A cysteine sat near one end of the site, on a strand whose backbone was open to pairing with another protein. The target was an NTF2 domain-containing protein from Panagrolaimidae, and the binder was a minibinder of 68 residues. Every interface described here was a computed model, and every effect on binding was predicted from those models rather than measured.

Target sequence: MMTTSERQSQLQMVDLVKKFYRSYQEAVDSRRQTVDKFYADDGHLVYEGNMYNSFPHPNGQIIVVIAACGNVTYDDIPHTYSQSITCVLRDGELKIVTDNYRLLN

Starting binder: PNMPPVDFEKLLKEFGDDDDDDDDDDFVIIAIITFDDDKKKYTYTYYKFDKNDDDAVELLKVEEYIVN

The two are predicted to dock like this:
């Protein structure tokens, strides 16, 4: 099913996505004025919402969904969060269409 | 061109650890979605990696979906 060349391309894409996710999280944590640069022109953040984007796939685009869980502390109270980031690949760069962020308690 | 949506909660339940909260959120699941216009086929390839990362990347599954 998957050739050696396809496997190498997929692993390169995974590395790109991993670096993108790390850079985005660092920007959200420390450099919030740069965060807009990670978004597509019509991209948006959904906080505590159940927004489902039925996203039409433009011809020739690669779509990446990043699903993550994490811990965060507010006012010395730990919380678990979940995050779903939908991205498109444009000109070798990932751009966020939707970041859906939710605290799980 | 109706791309089936990725069910985030299902992914976390299927590939997240049910009982293991000790080192929780050290992983990320990625769905890479490509479309083959000749075959009218979406391919969803799922990978898991550790957020604290030591180059461990695990292929979880590949799903194919033919439109029309």
């Amino acid at each position: 099913m998957m050739t050696t060349s396809e496997r190498q391309s997929q692993l390169q894409m995974v590395d790109l996505v991993k670096k993108f996710y790390r850079s985005y999280q660092e920007a959200v944590d420390s450099r919030r004025q740069t965060v807009d640069k990670f978004y597509a022109d019509d991209g948006h953040l959904v906080y505590e919402g159940n927004m489902y984007n039925s996203f039409p796939h433009p011809n020739g685009q690669i779509i990446v969904v990043i699903a993550a869980c994490g811990n965060v502390t507010y006012d010395d109270i730990p919380h678990t969060y979940s995050q779903s980031i939908t991205c498109v690949l444009r000109d070798g760069e990932l751009k966020i269409v939707t970041d859906n962020y939710r605290l799980l308690n | 061109p109706n791309m089936p949506p990725v069910d985030f909660e299902k992914l976390l339940k299927e590939f997240g650890d049910d009982d293991d909260d000790d080192d929780d959120d050290d992983f990320v699941i990625i769905a890479i979605i490509t479309f083959d216009d000749d075959k009218k086929k979406y391919t969803y390839t799922y990978y898991k990696f550790d957020k604290n990362d030591d180059d461990a990347v695990e292929l979880l599954k590949v799903e194919e979906y033919i439109v029309n």

The binder's first strand paired with the target strand running from Ile63 to that cysteine, Cys69. Its side chains, with those of the second strand, covered a target helix bearing Val14, Val17 and Tyr21. Each mutant was made from the best design so far, called the parent, and its substitutions were carried forward only if predicted binding improved.

The first mutant combined F8T and L59F. Phe8, in the binder's helix, had rested on target Ala67 and Ser84, while Leu59, in the third strand, had no lasting contact. Set against the parent, the mutant was predicted to bind better, and it became the new parent. Thr8 kept both contacts, Phe59 made no steady one, and binder Leu12 gained target Ala67 and Ala68. A smaller residue at position 8 may have let the helix settle closer, although neither substitution was tested alone.

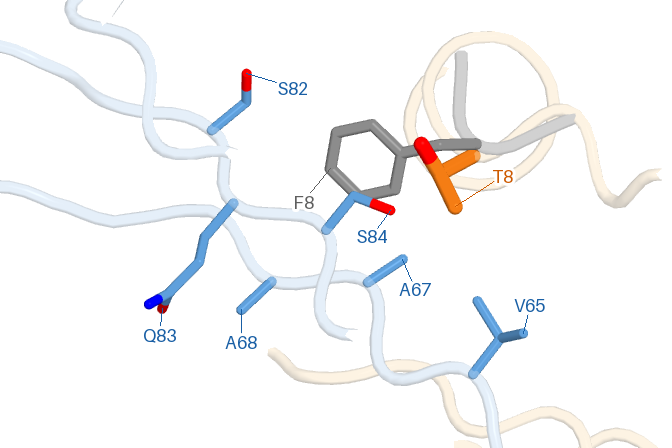
F8T near target Ala67 and Ser84, with the old side chain gray, the new one orange and target residues blue. Each close-up shows one of several predicted models, with close polar atoms joined by dashes; a bond that most other predictions lack is treated as absent in the text.

D26P and K51A changed two binder loops. Asp26 had lain against target Gly70 and hydrogen-bonded to the Asn71 backbone, and Lys51 had touched target Tyr21 and hydrogen-bonded to Tyr81. In predicted binding, the comparison was a tie. Pro26 only grazed the target, but backbone hydrogen bonds appeared between binder Ala51 and target Arg22 and between binder Asp23 and target Asn71, perhaps offsetting the losses.

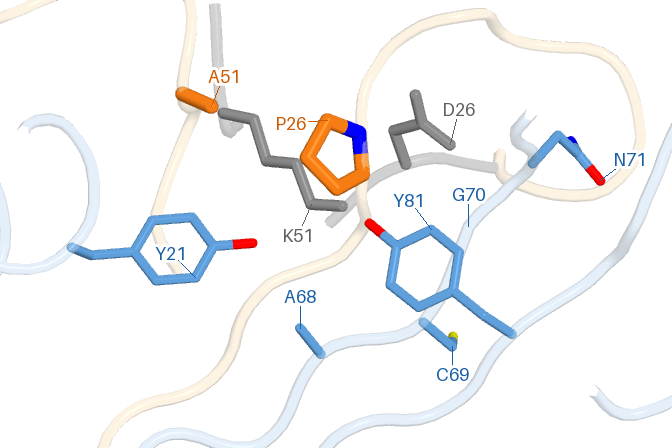
D26P and K51A near target Tyr21, Gly70, Asn71 and Tyr81.

D26P was next paired with T45N, in the second strand, where Thr45 had just brushed target Gln10. This mutant was expected to bind much like the parent. Asn45 made fuller contact with Gln10, and Pro26 again gave up the hydrogen bond to target Asn71, suggesting that these polar contacts either counted for little or cancelled out.

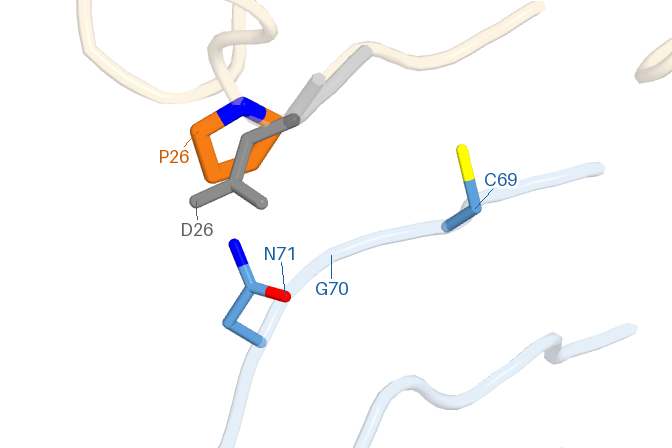
D26P beside target Cys69, Gly70 and Asn71.

T8L and I30L introduced two leucines. Thr8 had touched target Ala67 and Ser84, and Ile30, in the first strand, had nestled among target Val14, Val17 and Ile66. Predicted affinity declined. Leu8 lost Ser84, Leu30 lost Ile66, and binder Leu12 left target Ala67 and Ala68. Extra bulk under the helix or altered branching in the strand could each have loosened the fit.

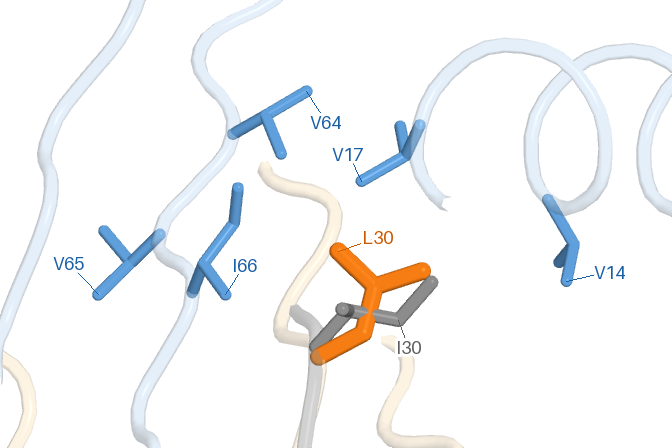
I30L among target Val14, Val17 and Ile66.

I30L was then combined with I32R, on the same face of the strand, where Ile32 had covered target Met13 and Val14. Computed affinity fell relative to the parent. Leu30 touched target Val17 and Val64, and Arg32 touched Met13 and Ile62, so neither held Val14. A charge probably suited this nonpolar patch poorly, though Leu30, common to both weaker mutants, was also suspect.

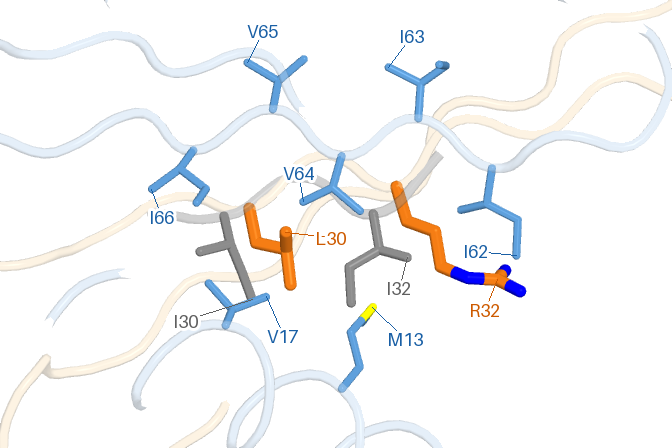
I30L and I32R near target Met13, Val17, Ile62 and Val64.

M3F and A31P altered the binder's opening loop and first strand. Met3 had leaned on target Ile63, and Ala31 had paired with the backbone of target Val65. Predicted binding was far lower. Phe3 lay on target Phe55 and Pro31 retained a backbone bond to Val65, but binder Ile30 lost target Ile66 and binder Tyr42 lost target His57. Proline lacks an amide hydrogen and plausibly distorted the pairing, although its effect was not separated from that of Phe3.

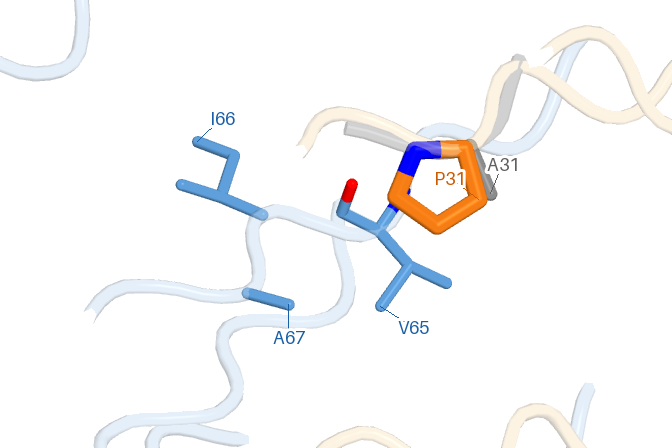
A31P beside target Val65, Ile66 and Ala67.

P5V and D26S both fell in loops. Pro5 had no regular partner, whereas Asp26 had contacted target Gly70 and Asn71. Mutant and parent were predicted to be about equivalent. Val5 skimmed target Asn53 and Ser26 skimmed Cys69 through Asn71, again suggesting that the aspartate's hydrogen bond was dispensable.

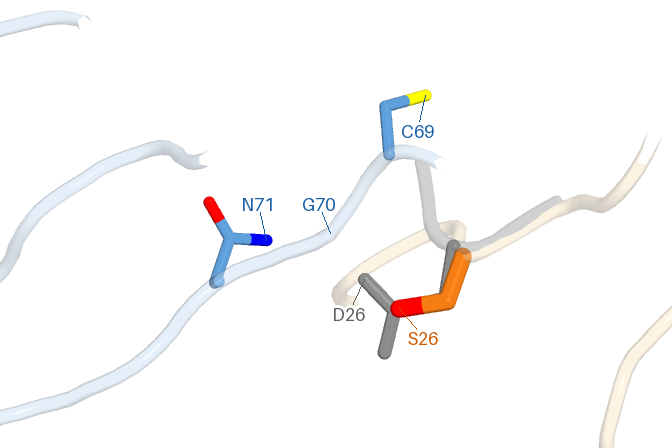
D26S beside target Cys69, Gly70 and Asn71.

Y42H and K51M replaced a second-strand tyrosine that had touched target His57 and the lysine that had engaged target Tyr21 and Tyr81. Neither mutant nor parent had a clear predicted advantage. Binder His42 and Phe35 both lost His57, while Met51 spread across target Lys18, Tyr21 and Arg22. Gains at one end of the interface may have balanced losses at the other.

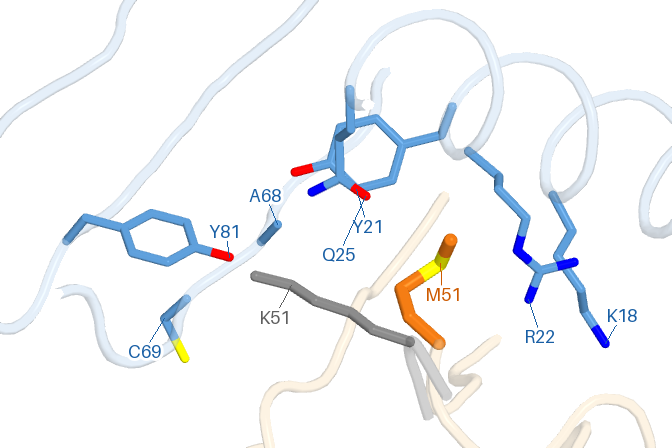
K51M near target Lys18, Tyr21, Arg22 and Tyr81.

D25S and A31G shortened two side chains. Asp25, in a loop, had grazed target Cys69 and Asn71, and Ala31 had bonded to target Val65 through its backbone. The mutant was modelled to bind about as tightly as the parent. Ser25 remained peripheral and Gly31 kept the pairing, which implied that position 31 mattered more for its backbone than for its methyl group.

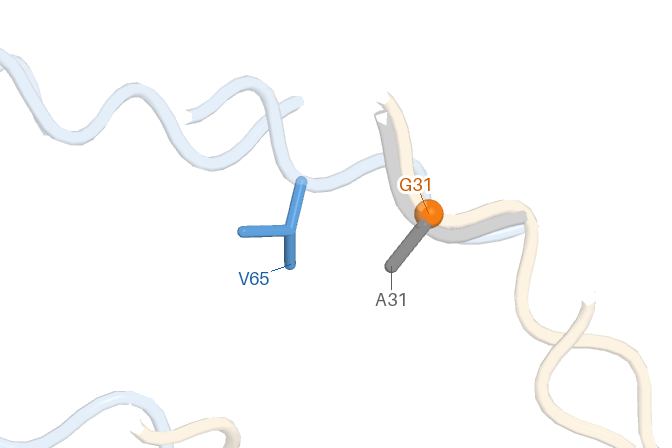
A31G opposite target Val65.

D25N and D54E were conservative loop substitutions. Asp25 had scarcely reached the target, but Asp54 had formed a salt bridge with target Arg22 and a backbone hydrogen bond with Lys18. Predicted affinity held steady. Asn25 stayed at the margin, and Glu54 preserved both bonds, presumably because either acid could reach the flexible arginine.

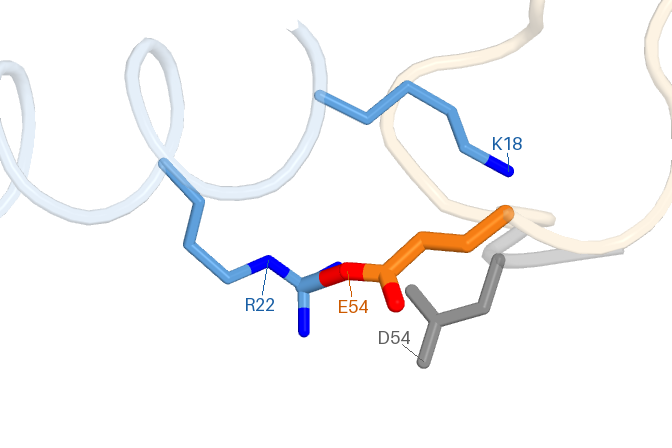
D54E beside target Lys18 and Arg22.

T8P and F27Y changed the threonine over target Ala67 and Ser84 and a first-strand phenylalanine that had met target Cys69 through both packing and backbone pairing. Relative to the parent, computed affinity dropped. Both new residues kept those contacts, although binder Asp26 lost its bond to target Asn71. Other mutants had tolerated that loss, so the contacts left this result unexplained.

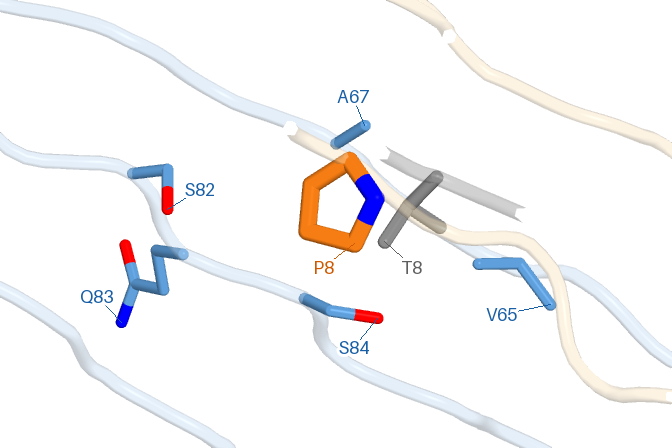
T8P near target Ala67 and Ser84.

P4W and I33F added two aromatic side chains. Pro4, in the opening loop, had no steady contact, while Ile33, in the first strand, had both paired with and packed against target Ile63. Predicted binding was lower. Phe33 kept those interactions and Trp4 reached target Phe55, but binder Met3 lost Ile63. Either large ring might have displaced the methionine.

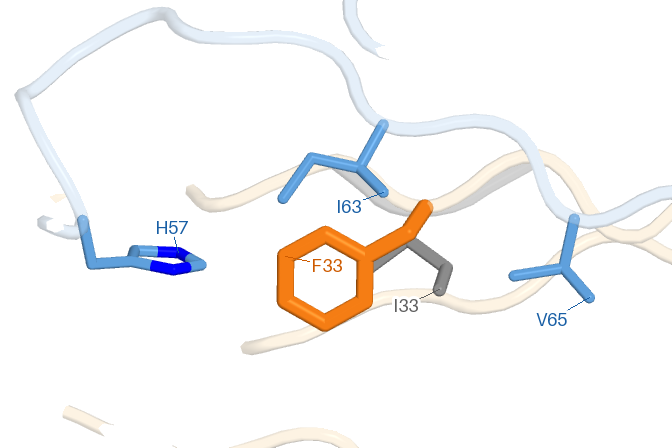
I33F near target His57, Ile63 and Val65.

E9D and K51E shortened one charged residue and reversed the charge of another. Glu9, in the helix, had formed a salt bridge with target Arg102, and Lys51 had contacted target Tyr21 and Tyr81. The prediction put the mutant level with the parent. Asp9 kept the bridge, whereas Glu51 only brushed Tyr21, another sign that position 51 was permissive.

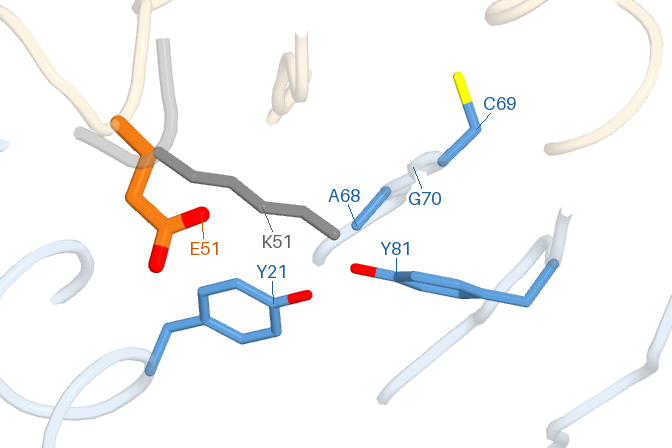
K51E near target Tyr21 and Tyr81.

D26P and F27L changed neighbors at the entrance to the first strand, where Asp26 had touched target Gly70 and Asn71 and Phe27 had held target Cys69. The predicted advantage went to the mutant, which became the parent. Leu27 kept the packing and pairing with Cys69, Pro26 made only glancing contacts, and binder Phe49 gained target Val17. Since D26P had appeared in two ties, a better fit of leucine against the cysteine seemed plausible, but the two substitutions may have acted together.

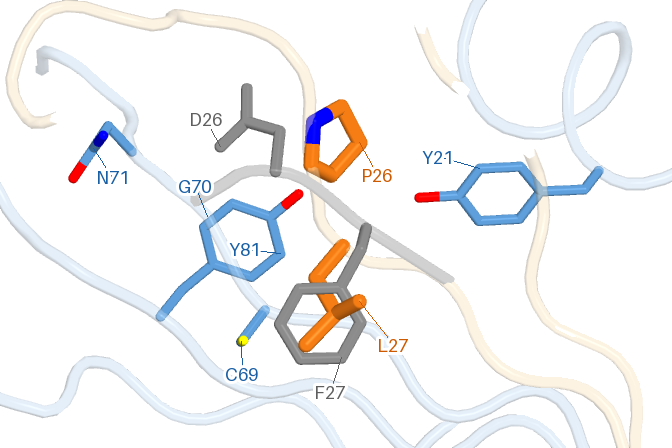
F27L and D26P near target Tyr21, Cys69, Gly70 and Asn71.

V6W and D24E both lay in loops. Val6 had rested on target Val65, and Asp24 had no consistent contact. This mutant was predicted to bind far more loosely. Trp6 touched target Phe55 as well as Val65, while Glu24 still found no partner. The contacts did not explain so large a drop, though tryptophan may have been too bulky for a space that suited valine.

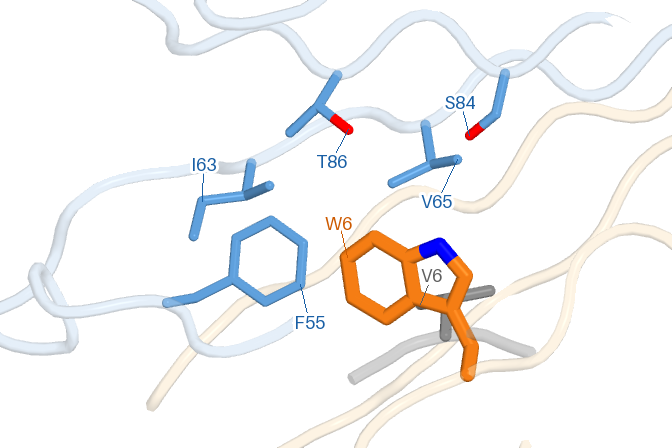
V6W near target Phe55, Ile63 and Val65.

Y47W and D50Y lay in the second strand. Tyr47 had hydrogen-bonded to target Gln10 and touched Val14, while Asp50 had no stable contact. Predicted affinity improved, and both substitutions were carried forward. Trp47 kept a hydrogen bond to Gln10 and spread over target Met2, Gln10, Leu11 and Val14, whereas Tyr50 stayed out of the interface. The indole, a broad nonpolar surface with a hydrogen-bond donor, was the likelier contributor, although it was not tested alone.

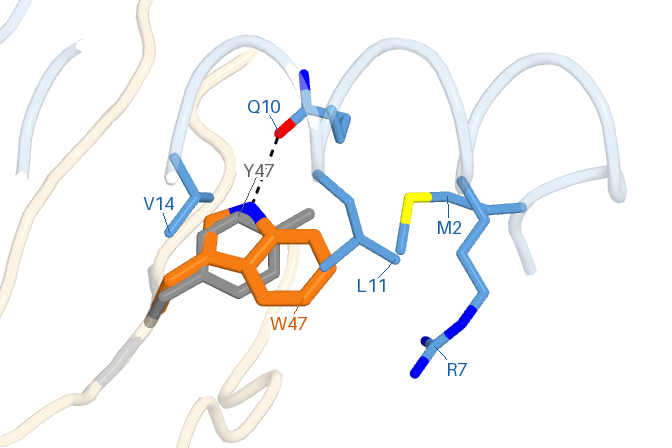
Y47W among target Met2, Gln10, Leu11 and Val14.

I29M and F49W changed adjacent strands. Ile29 had paired with target Ala67, and Phe49 had lain on target Val14 and Lys18. Expected affinity fell below the parent's. Met29 kept the pairing, but Trp49 left Val14 for target Tyr21 and Arg22 while retaining Lys18. Binder Val28 lost target Tyr21, and binder Ile30 lost target Val14 and Ile66, so the substitutions may have pried apart the central packing.

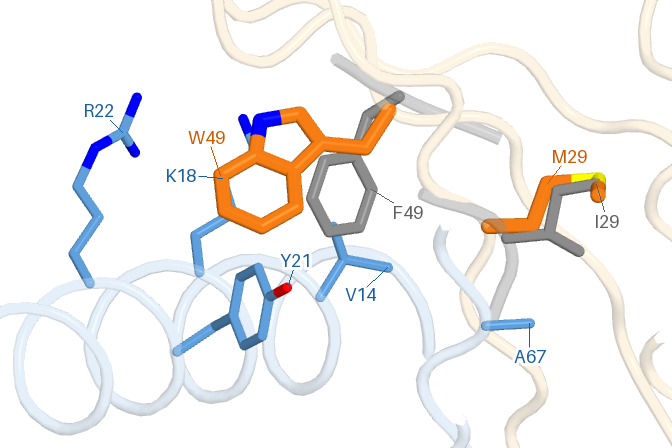
F49W and I29M near target Val14, Lys18, Tyr21, Arg22 and Ala67.

P26A and D54E revisited the loops. Pro26 had grazed target Cys69, Gly70 and Tyr81, and Asp54 had bridged to target Arg22. Predicted binding was steady, so the parent was retained. Ala26 made the same light contacts, and Glu54 kept the salt bridge and added a backbone hydrogen bond with target Lys18. Neither the proline ring nor the length of the acid appeared important.

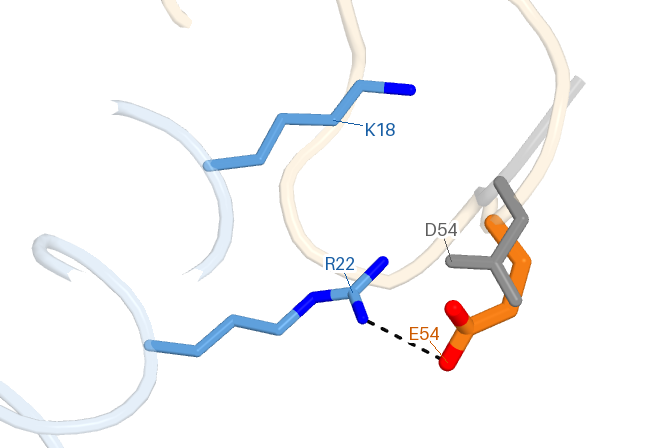
D54E near target Lys18 and Arg22.

The best design overall carried F8T, D26P, F27L, Y47W, D50Y and L59F. It was predicted to bind far better than the starting binder, and its interface was modelled with confidence.

Final binder: PNMPPVDTEKLLKEFGDDDDDDDDDPLVIIAIITFDDDKKKYTYTYWKFYKNDDDAVEFLKVEEYIVN

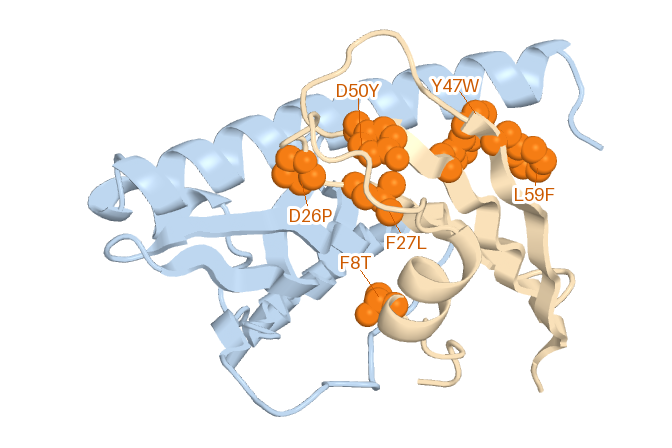
The final complex, with the target pale blue, the binder pale orange and side chains that differ from the start as orange spheres.

The predictions favored a binder whose positions 27, 29, 31 and 33 paired with the backbone of target Cys69, Ala67, Val65 and Ile63. The preferred side chains on that strand were aliphatic: leucine at 27, isoleucine at 29, 30, 32 and 33, and something small at 31. Over the target helix, the best design placed tryptophan at 47 and phenylalanine at 49, while compact Val6 and Thr8 met target Val65, Ala67 and Ser84. Either acid served at binder positions 9 and 54, opposite target arginines, and loop positions 25, 26 and 51 tolerated variety.

The predictions disfavored mutants with proline at 8 or 31, leucine at 30, arginine at 32, tyrosine at 27, or larger rings at 6, 33 or 49, although substitutions always came in pairs and individual blame remained an inference. Added bulk accompanied a predicted gain only where it covered more of the target and left the central packing largely intact.